Residue Replacements in an Antibody Fv Directed at a Bacteroidota Plasmid Stabilization Protein

The target was a plasmid stabilization protein from an unclassified member of the Bacteroidota.

Target sequence: MRIILRIKAQKSISDIAEYIENNGFPGTALSFIARIEKFTESLVIFPNKYPICRQQKFTKRSYRCAVFESDYIFVFKAVNNQLIIYNIIHSKRLK

Starting antibody Fv and first incumbent, each chain numbered sequentially from its first residue: VH: QVQLLESGAVLARPGTSVKISCKASGFTSTNLAIHWVKQRPGQGLEWIGGNNLNSGKTMYDPKFQGRVTITADTSTSTVFMELSSLRSEDTAVYYCARQNATNFDYWGQGTLVTVSS VL: DIQMTQSPSSLSASVGDRVTITCKASQDISKFVSWYQQKPEKAPKSLIYYADNLEDGVPSRFSGSGSGTDYTLTISSLQPEDFATYYCLQLFDFPYTFGGGTKVEIK

Predicted starting complex, target first:
């Protein structure tokens, strides 16, 4: 299954990594990216185990929400042999 | 020259506190993170916690949280570790170490703290 | 917390022997492991960083390898000055954790 990161997801990863680099310890942004990649690979295995997102803008397109490390939500969809990651959102910003 | 210089050995009584220091010199100021590592006599290395002097961020191993306070003085590039309610098992050498992205590349000489009964 | 299980806890070897020390992480740590040498009453010295990179000034008989959960420090031909205790450290996630150490003694 092919993994597709939408532009919003790419920007979100970059913004989170920059925040970690500026406010964390050396190398924690790099290890965070490594953990993101590992979690993304796990989504390919059984994408339907994750619930449909509750937010109307995501439910309309049947996007699923997966919690990552308690603080982040992957918004994604598995279709046409592709895992499409729409965004990665901090849980405090998700209504 | 790049170095970490720790404060001198301490003899303390149970139930008191000790504060030791680690002065960093010769490092660039862009990302200086200093960690504390405990080693009891004849035992292995144990991470206590650390401080990033640039951001002020502090992290602790949960085993030490509540008894250890790590602080820093950015004007002197000095990191401090205070350990309270001292017990005999706190007798150890305490190292400071600088973290780069993937390594503890520079180490202090170690500070012996002895807790007498 | 990520546990680092280091083995063996001690070993005896002769000068010229190949020595292998292992660290197993309780989860995938993506090569975020470093190796240290400590001689009695001295601070640890960095040997290997990011699993397989040799620190400047460290002899080429030292090497690191591994991925995922399993990591190895190798001394290809043991020398008298390699007589020390060796530690692995994971730098993948907090709290940072050391392996239990391996004391290398010369027969």
């Amino acid at each position: 299954m092919r993994i597709i990161l939408r532009i919003k997801a790419q920007k979100s990863i970059s913004d989170i990594a920059e925040y970690i680099e500026n406010n964390g310890f050396p190398g924690t942004a790099l290890s965070f990216i490594a953990r993101i990649e590992k979690f993304t690979e796990s989504l390919v295995i059984f994408p339907n185990k994750y619930p449909i997102c509750r937010q109307q803008k995501f439910t309309k397109r049947s996007y699923r929400c997966a919690v990552f490390e308690s603080d982040y939500i992957f918004v994604f969809k598995a279709v046409n042999n592709q895992l499409i990651i729409y965004n990665i959102i901090h849980s405090k910003r998700l209504k | 020259q790049v170095q970490l210089l720790e404060s001198g050995a301490v003899l303390a009584r149970p139930g008191t506190s000790v504060k030791i220091s680690c002065k960093a010199s010769g490092f660039t100021s862009t990302n200086l993170a200093i960690h504390w590592v405990k080693q009891r006599p004849g035992q292995g290395l144990e991470w206590i916690g650390g401080n990033n002097l640039n951001s002020g961020k502090t992290m602790y191993d949960p085993k030490f949280q509540g008894r250890v306070t790590i602080t820093a003085d950015t004007s002197t590039s000095t990191v401090f570790m205070e350990l309270s309610s001292l017990r005999s098992e706190d007798t150890a050498v305490y190292y400071c170490a600088r973290q780069n992205a993937t390594n503890f590349d520079y180490w202090g000489q170690g500070t012996l703290v002895t807790v007498s009964s | 917390d990520i546990q680092m299980t280091q083995s063996p806890s001690s070993l005896s070897a002769s000068v010229g022997d190949r020595v292998t020390i292992t660290c197993k992480a309780s989860q995938d740590i993506s090569k975020f492991v470093s190796w240290y040498q400590q001689k009695p009453e001295k601070a640890p010295k960095s040997l290997i960083y990011y699993a397989d990179n040799l620190e400047d000034g460290v002899p080429s008989r030292f090497s690191g390898s591994g991925s995922g959960t399993d990591y190895t420090l190798t001394i290809s031909s043991l020398q008298p000055e390699d007589f020390a205790t060796y530690y692995c450290l994971q730098l993948f996630d907090f709290p940072y954790t050391f392996g239990g150490g391996t004391k290398v003694e010369i027969k």

The structures and the changes in binding reported here are what a computational model predicts, not what was observed in an experiment.

The first candidate carried tryptophan in place of Asp28 and glutamate in place of Phe92, both in the light chain. It was expected to bind the target less tightly than the incumbent, which was retained. In the incumbent, Asp28 (CDR-L1) formed a salt bridge with target Lys38, while Phe92 (CDR-L3) lay against target Arg35 and hydrogen-bonded through its backbone to target Ser31. The model could not place the variant with confidence. Tryptophan has no charge to offer Lys38, which may have contributed, but the two replacements were not separated.

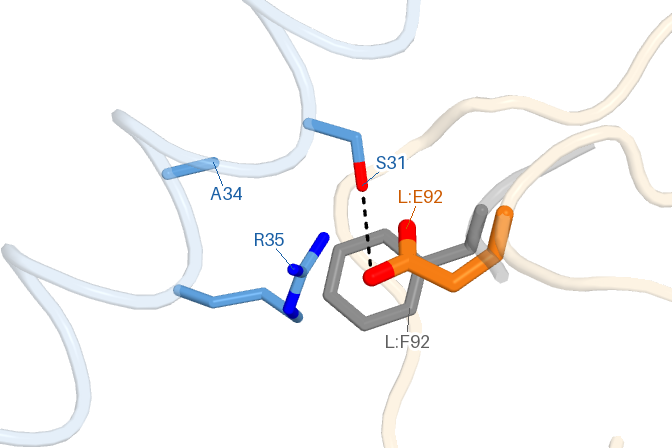
Glutamate in place of light-chain Phe92, with the old side chain in gray, the new one in orange and target residues Ser31, Ala34 and Arg35 in blue. Each close-up shows one of several predicted models, with close polar atoms joined by dashes; only those that persist from model to model count as bonds in the text.

The next candidate placed aspartate at two heavy-chain positions, in place of Asn31 and of Asn100. Under these replacements, interaction with the target was predicted to be disfavoured, and the incumbent stood. Asn31 (CDR-H1) had rested on target Pro26, and Asn100 (CDR-H3) had made only slight contact with the same residue; neither contact could be confirmed in the variant. A likely reason is that a charged carboxylate is costlier to bury against proline than a neutral amide.

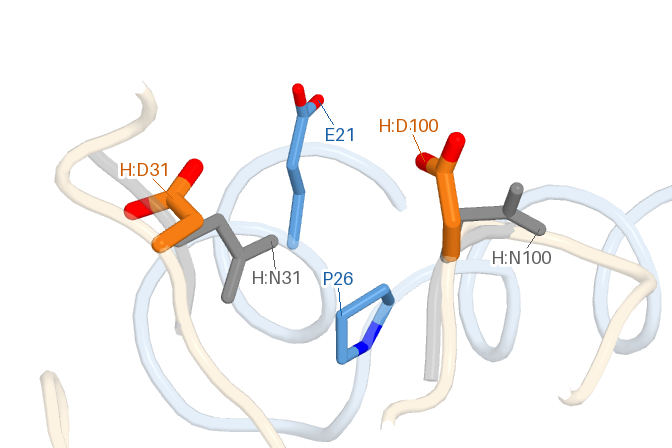
Aspartate in place of heavy-chain Asn31 and Asn100, shown with target residues Glu21 and Pro26.

A single replacement followed: proline in place of Phe32 of the light chain. With this mutant, target binding was predicted to be diminished, and the incumbent was kept. Phe32, in CDR-L1, had packed against target Leu30 and Ser31, and no reliable arrangement was predicted once it was gone. Proline is smaller and lacks the aromatic ring, so it probably covered less of the nonpolar surface at Leu30.

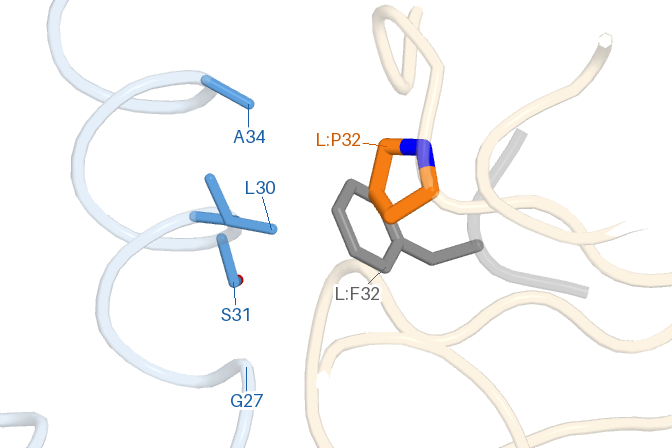
Proline in place of light-chain Phe32, shown with target residues Gly27, Leu30, Ser31 and Ala34.

Another candidate combined histidine in place of heavy-chain Asn51 with asparagine in place of light-chain Phe32. Its predicted effect on binding, relative to the incumbent, was to reduce it, and neither replacement was carried forward. Asn51 (CDR-H2) had only grazed target Phe25, whereas Phe32 had packed on Leu30 and Ser31. The variant's contacts were not predicted with confidence. A polar amide is a poor substitute for an aromatic ring beside leucine, which may explain part of the loss.

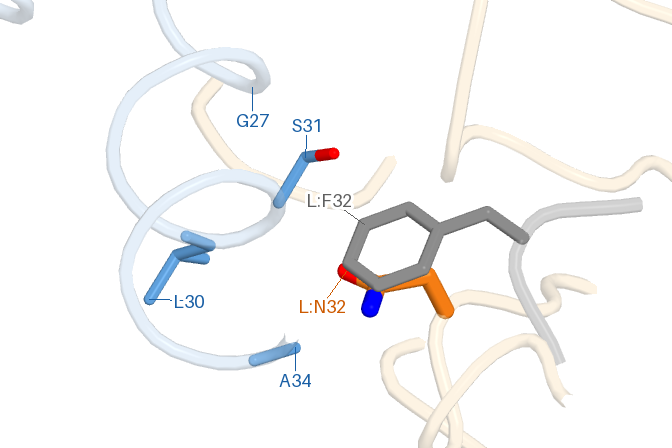
Asparagine in place of light-chain Phe32, shown with target residues Gly27, Leu30, Ser31 and Ala34.

Two CDR-L1 replacements in the light chain were then paired: asparagine in place of Ser30 and tyrosine in place of Phe32. With both in the binder, the complex was predicted to be less stable, and the incumbent remained. Ser30 had lightly touched target Ala34, and Phe32 had kept its packing on Leu30 and Ser31. Tyrosine retains the ring, so loss of aromaticity cannot be the explanation here; its added hydroxyl, or the larger polar side chain at position 30, may have been unwelcome. The model gave no trustworthy contacts to decide between them.

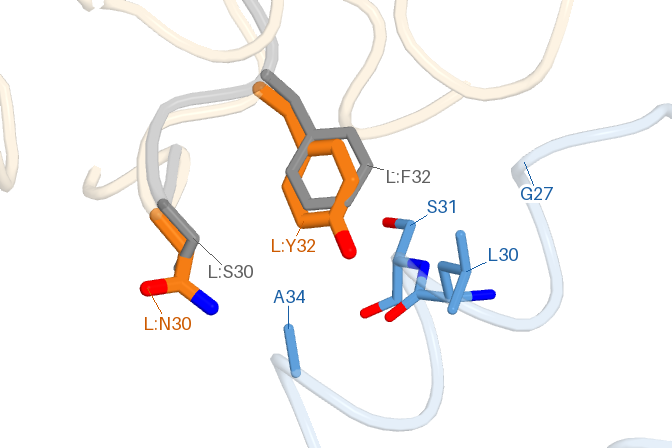
Tyrosine in place of light-chain Phe32 and asparagine in place of Ser30, shown with target residues Gly27, Leu30, Ser31 and Ala34.

The heavy chain next received phenylalanine in place of Lys57 and isoleucine in place of Ala101. This candidate was predicted to bind the target more tightly than the incumbent, and it became the new incumbent. Lys57 (CDR-H2) had packed on target Phe25; Phe57 covered both Gly24 and Phe25. At position 101 (CDR-H3), the slight contact with Pro26 and Gly27 extended to Leu30. Elsewhere, light-chain Asp93 gained a salt bridge with target Arg35, while the backbone hydrogen bond from light-chain Phe92 to Ser31 was lost. An aromatic side chain probably suited Phe25 better than lysine did, although the gain belonged to the pair.

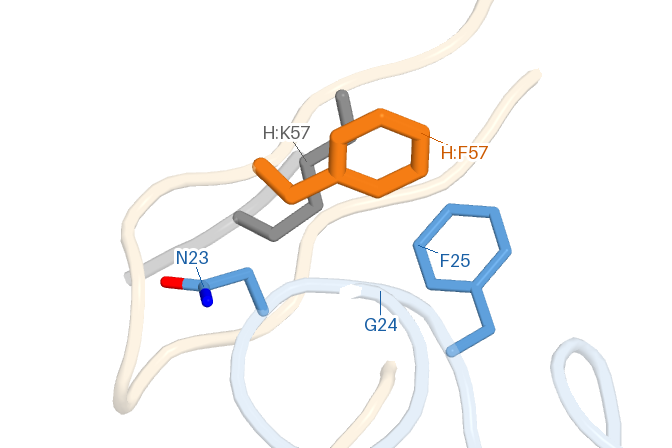
Phenylalanine in place of heavy-chain Lys57, shown with target residues Asn23, Gly24 and Phe25.

From this new incumbent, leucine was introduced in place of heavy-chain Gln99, together with valine in place of light-chain Phe32. Under these replacements, interaction with the target was predicted to be strongly disfavoured, and both were dropped. The side chain of Gln99 (CDR-H3) had hydrogen-bonded to the backbone of target Pro26, and Phe32 had packed on Leu30, Ser31 and Ala34. Leucine cannot form such a hydrogen bond, and valine is smaller than phenylalanine; either change may have contributed to the loss of a dependable pose.

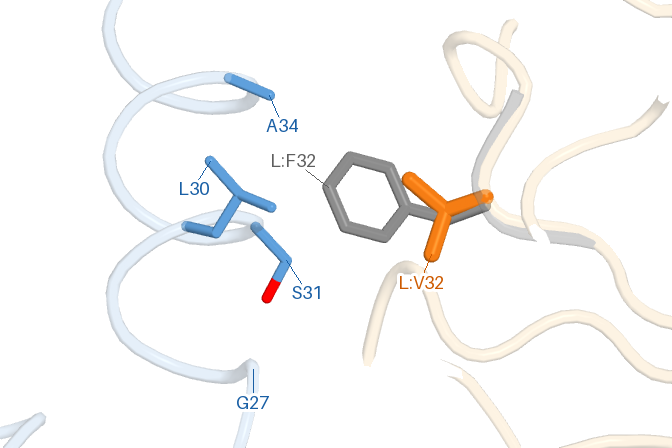
Valine in place of light-chain Phe32, laid onto the earlier design's pose, with target residues Gly27, Leu30, Ser31 and Ala34.

The same heavy-chain position was then tested alone, with arginine in place of Gln99. With this mutant, target binding was predicted to be enhanced, and arginine was carried forward. Arg99 kept the side-chain hydrogen bond to the backbone of Pro26 and packed on both Phe25 and Pro26. Phe57 also gained contact with target Asn23, and Ile101 settled against Gly27. The longer side chain probably helped by adding contact surface without giving up the hydrogen bond.

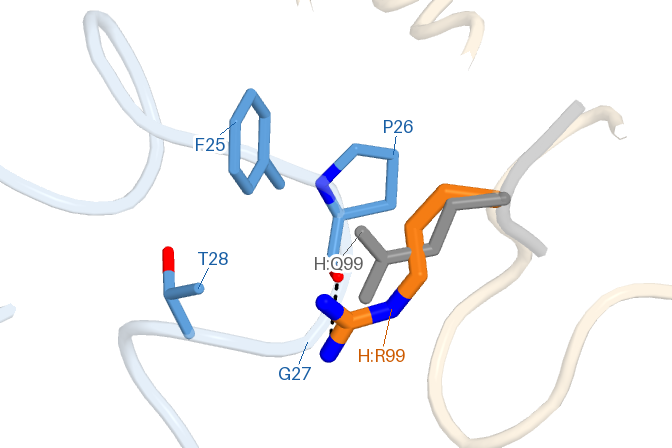
Arginine in place of heavy-chain Gln99, shown with target residues Phe25, Pro26, Gly27 and Thr28.

Glycine in place of Phe32 and isoleucine in place of Leu91, both in the light chain, made up the following candidate. Their predicted effect on binding, relative to the incumbent, was to reduce it greatly, so the incumbent was unchanged. Phe32 had packed on Leu30, Ser31 and Ala34, while Leu91 (CDR-L3) had come only marginally near Ser31. The variant had no well-supported pose. Glycine has no side chain with which to replace the ring, and this is the likelier source of the loss.

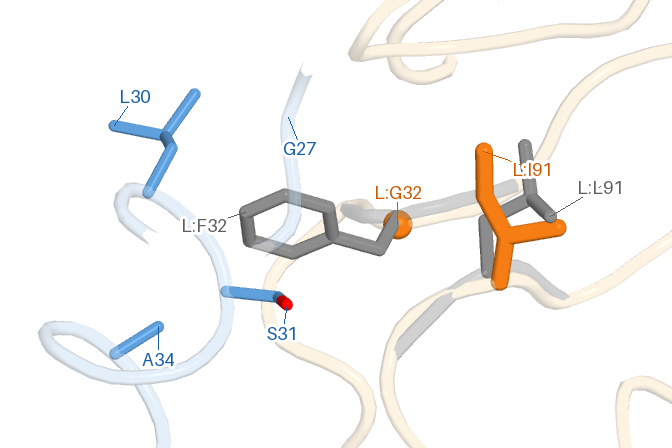
Glycine in place of light-chain Phe32 and isoleucine in place of Leu91, laid onto the earlier design's pose, with target residues Gly27, Leu30, Ser31 and Ala34.

Two CDR-H3 residues were then changed together, with valine in place of Arg99 and valine in place of Ile101. With both in the heavy chain, the complex was predicted to be far less stable, and the incumbent held. Arg99 had packed on Phe25 and Pro26 and hydrogen-bonded to the backbone of Pro26; Ile101 had packed on Gly27. None of this could be traced reliably in the variant. Valine's side chain cannot hydrogen-bond, which probably mattered at position 99.

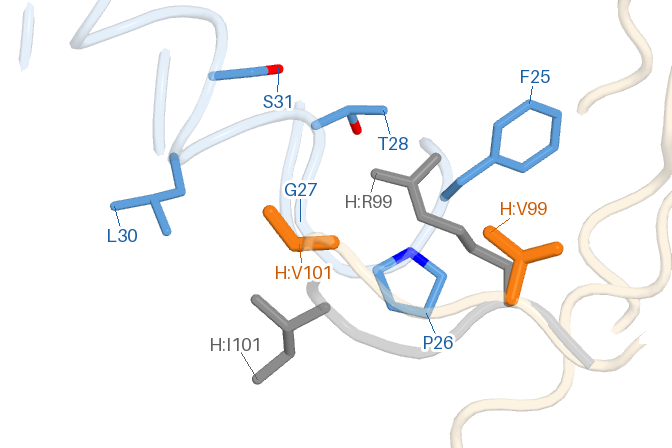
Valine in place of heavy-chain Ile101 and Arg99, laid onto the earlier design's pose, with target residues Phe25, Pro26, Gly27, Thr28, Leu30 and Ser31.

A triple candidate had lysine in place of heavy-chain Asn100, tryptophan in place of light-chain Phe32 and asparagine in place of light-chain Asp93. It was predicted to bind the target much less tightly than the incumbent, which was kept. Asn100 had brushed Pro26, Phe32 had packed on Leu30, Ser31 and Ala34, and Asp93 (CDR-L3) had paired with Arg35 while lying close to the like charge of target Glu69. With no secure pose for the variant, the contacts did not show which replacement was at fault; tryptophan may simply have been too large for the space filled by Phe32.

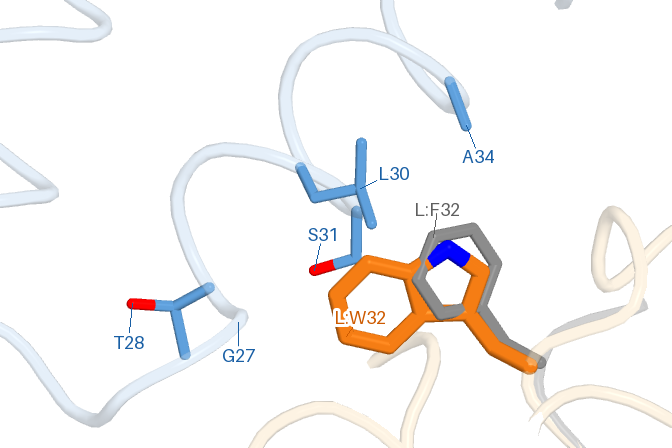
Tryptophan in place of light-chain Phe32, laid onto the earlier design's pose, with target residues Gly27, Thr28, Leu30, Ser31 and Ala34.

Another triple candidate took alanine in place of heavy-chain Ser55, tyrosine in place of light-chain Asp28 and threonine in place of light-chain Leu91. Under these replacements, interaction with the target was predicted to be strongly disfavoured, and none was retained. Ser55 (CDR-H2) had packed on target Asn23 and hydrogen-bonded to its backbone, Asp28 had held its salt bridge with Lys38, and Leu91 had made slight contact with Ser31. The prediction for the variant was too uncertain to read. Alanine cannot replace the serine hydrogen bond, nor tyrosine the aspartate charge, so either loss may have counted.

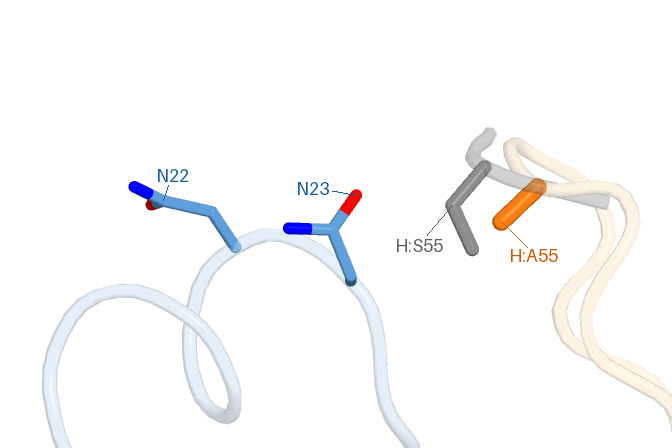
Alanine in place of heavy-chain Ser55, laid onto the earlier design's pose, with target residues Asn22 and Asn23.

Phenylalanine in place of His35 and methionine in place of Asn52 were then introduced in the heavy chain. With this mutant, target binding was predicted to be greatly diminished, and the incumbent continued. His35 (CDR-H1) had packed on Phe25, and the side chain of Asn52 (CDR-H2) had hydrogen-bonded to the backbone of Gly24. No firm contacts were predicted afterwards. Methionine could not have supplied the lost hydrogen bond, a probable but unisolated cause.

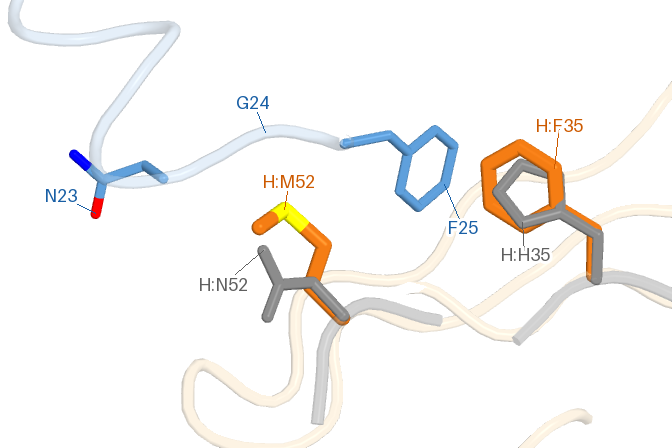
Methionine in place of heavy-chain Asn52 and phenylalanine in place of His35, laid onto the earlier design's pose, with target residues Asn23, Gly24 and Phe25.

Alanine in place of Arg99 and valine in place of Thr102 formed the next heavy-chain candidate. Their predicted effect on binding, relative to the incumbent, was to reduce it greatly, and both were discarded. Ala99 kept only a slight touch on Pro26, losing the hydrogen bond and the packing on Phe25. Position 102 (CDR-H3) had no steady target contact before or after. Light-chain Phe94 gained packing on target Thr28, evidently without compensating. The short, nonpolar alanine was the likelier cause.

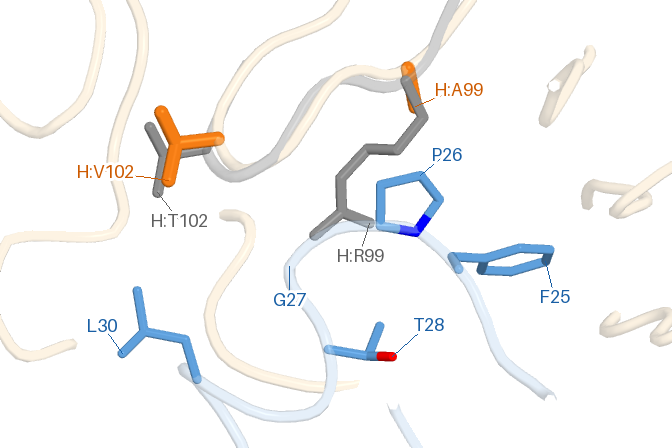
Alanine in place of heavy-chain Arg99 and valine in place of Thr102, shown with target residues Phe25, Pro26, Gly27, Thr28 and Leu30.

The following candidate had asparagine in place of heavy-chain Arg99, tryptophan in place of light-chain Phe32 and asparagine in place of light-chain Asp93. With all three in the binder, the complex was predicted to be far less stable, and the incumbent was retained. The binder shifted on the target: Asn99 and Asn93 had no steady contacts, Trp32 kept only Leu30, and heavy-chain Asn31 and Ser55 lost theirs with Pro26 and Asn23. The bulk of tryptophan may have forced the shift, though this candidate alone could not establish it.

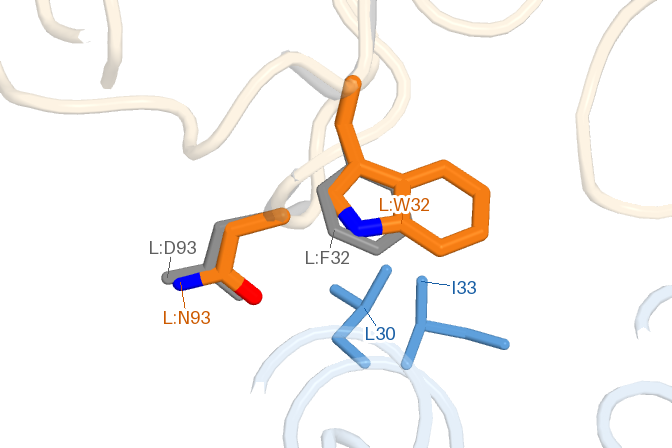
Tryptophan in place of light-chain Phe32 and asparagine in place of Asp93, with the old binder laid onto the new pose and target residues Leu30 and Ile33.

Asparagine in place of heavy-chain Arg99 and of light-chain Asp93 returned, now with alanine in place of light-chain Ser30. This candidate was predicted to bind the target more tightly than the incumbent, and it took over that role. Asn99 kept the side-chain hydrogen bond to the backbone of Pro26 but gave up packing on Phe25. Asn93 exchanged the salt bridge for a hydrogen bond to Glu69 while still packing on Arg35, and Ala30 kept the slight contacts of Ser30 with Ala34 and Lys38. Phe57 and Ile101 lost their contacts with Asn23 and Gly27. Removing the like charge near Glu69 may have helped, but the credit could not be divided among the three.

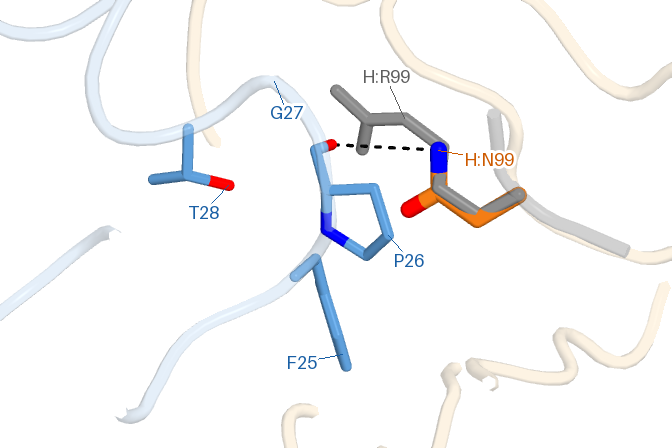
Asparagine in place of heavy-chain Arg99, shown with target residues Phe25, Pro26, Gly27 and Thr28.

Glycine was then placed, alone, in place of Asn93 of the light chain. Under this replacement, interaction with the target was predicted to be strongly disfavoured, and the incumbent stayed. Asn93 had packed on Arg35 and hydrogen-bonded to Glu69. Glycine has no side chain to do either, which probably explains the loss, although the variant's own pose was not predicted securely.

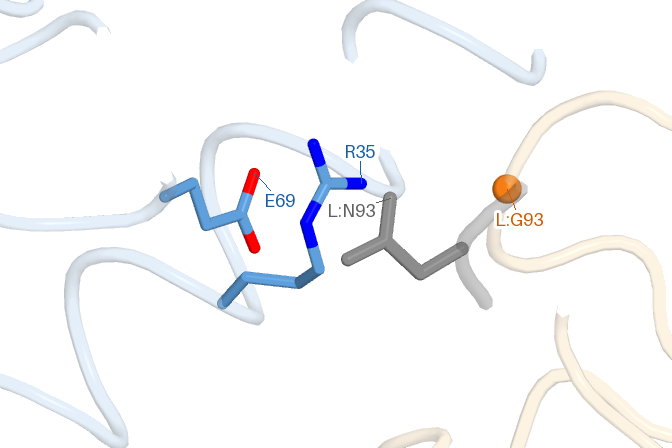
Glycine in place of light-chain Asn93, shown with target residues Arg35 and Glu69.

The overall best was therefore the candidate with Asn99 in the heavy chain and Ala30 and Asn93 in the light chain, which also carried the earlier Phe57 and Ile101. It was predicted to bind far better than the starting antibody.

Final sequence: VH: QVQLLESGAVLARPGTSVKISCKASGFTSTNLAIHWVKQRPGQGLEWIGGNNLNSGFTMYDPKFQGRVTITADTSTSTVFMELSSLRSEDTAVYYCARNNITNFDYWGQGTLVTVSS VL: DIQMTQSPSSLSASVGDRVTITCKASQDIAKFVSWYQQKPEKAPKSLIYYADNLEDGVPSRFSGSGSGTDYTLTISSLQPEDFATYYCLQLFNFPYTFGGGTKVEIK

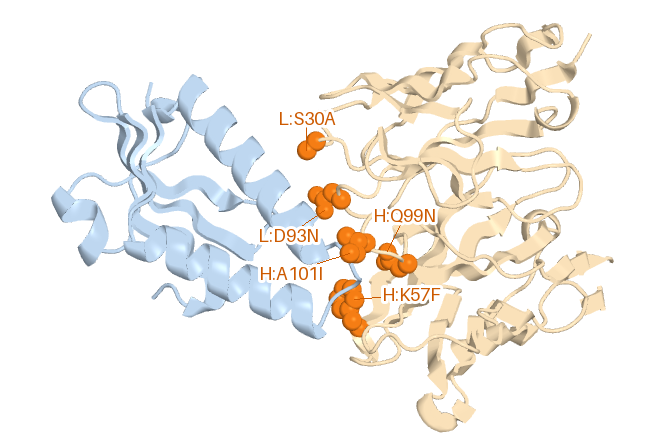
The whole final complex, with the target in pale blue, the binder in pale orange and the side chains that differ from the start as orange spheres.

Taken together, the predictions favoured a binder that surrounded target Phe25 and Pro26 with the heavy chain and covered the stretch from Leu30 to Lys38 with the light chain. Heavy-chain position 57 favoured an aromatic side chain against Gly24 and Phe25, though it was tested only alongside Ile101. Position 99 needed a side chain able to hydrogen-bond to the backbone of Pro26: arginine succeeded alone and asparagine in company, whereas leucine, valine and alanine all accompanied large losses. Asn52 and Ser55 were best left as small polar residues that hydrogen-bond to the backbones of Gly24 and Asn23. In the light chain, phenylalanine was favoured at position 32; proline failed there alone, and every other substitute failed in combination, including the aromatic tyrosine and tryptophan. Asp28 was best kept to pair with Lys38. Position 93 needed a polar side chain near Arg35 and Glu69, and glycine was to be avoided. The evidence at positions 28, 52 and 55 came only from combined replacements and remains the less certain.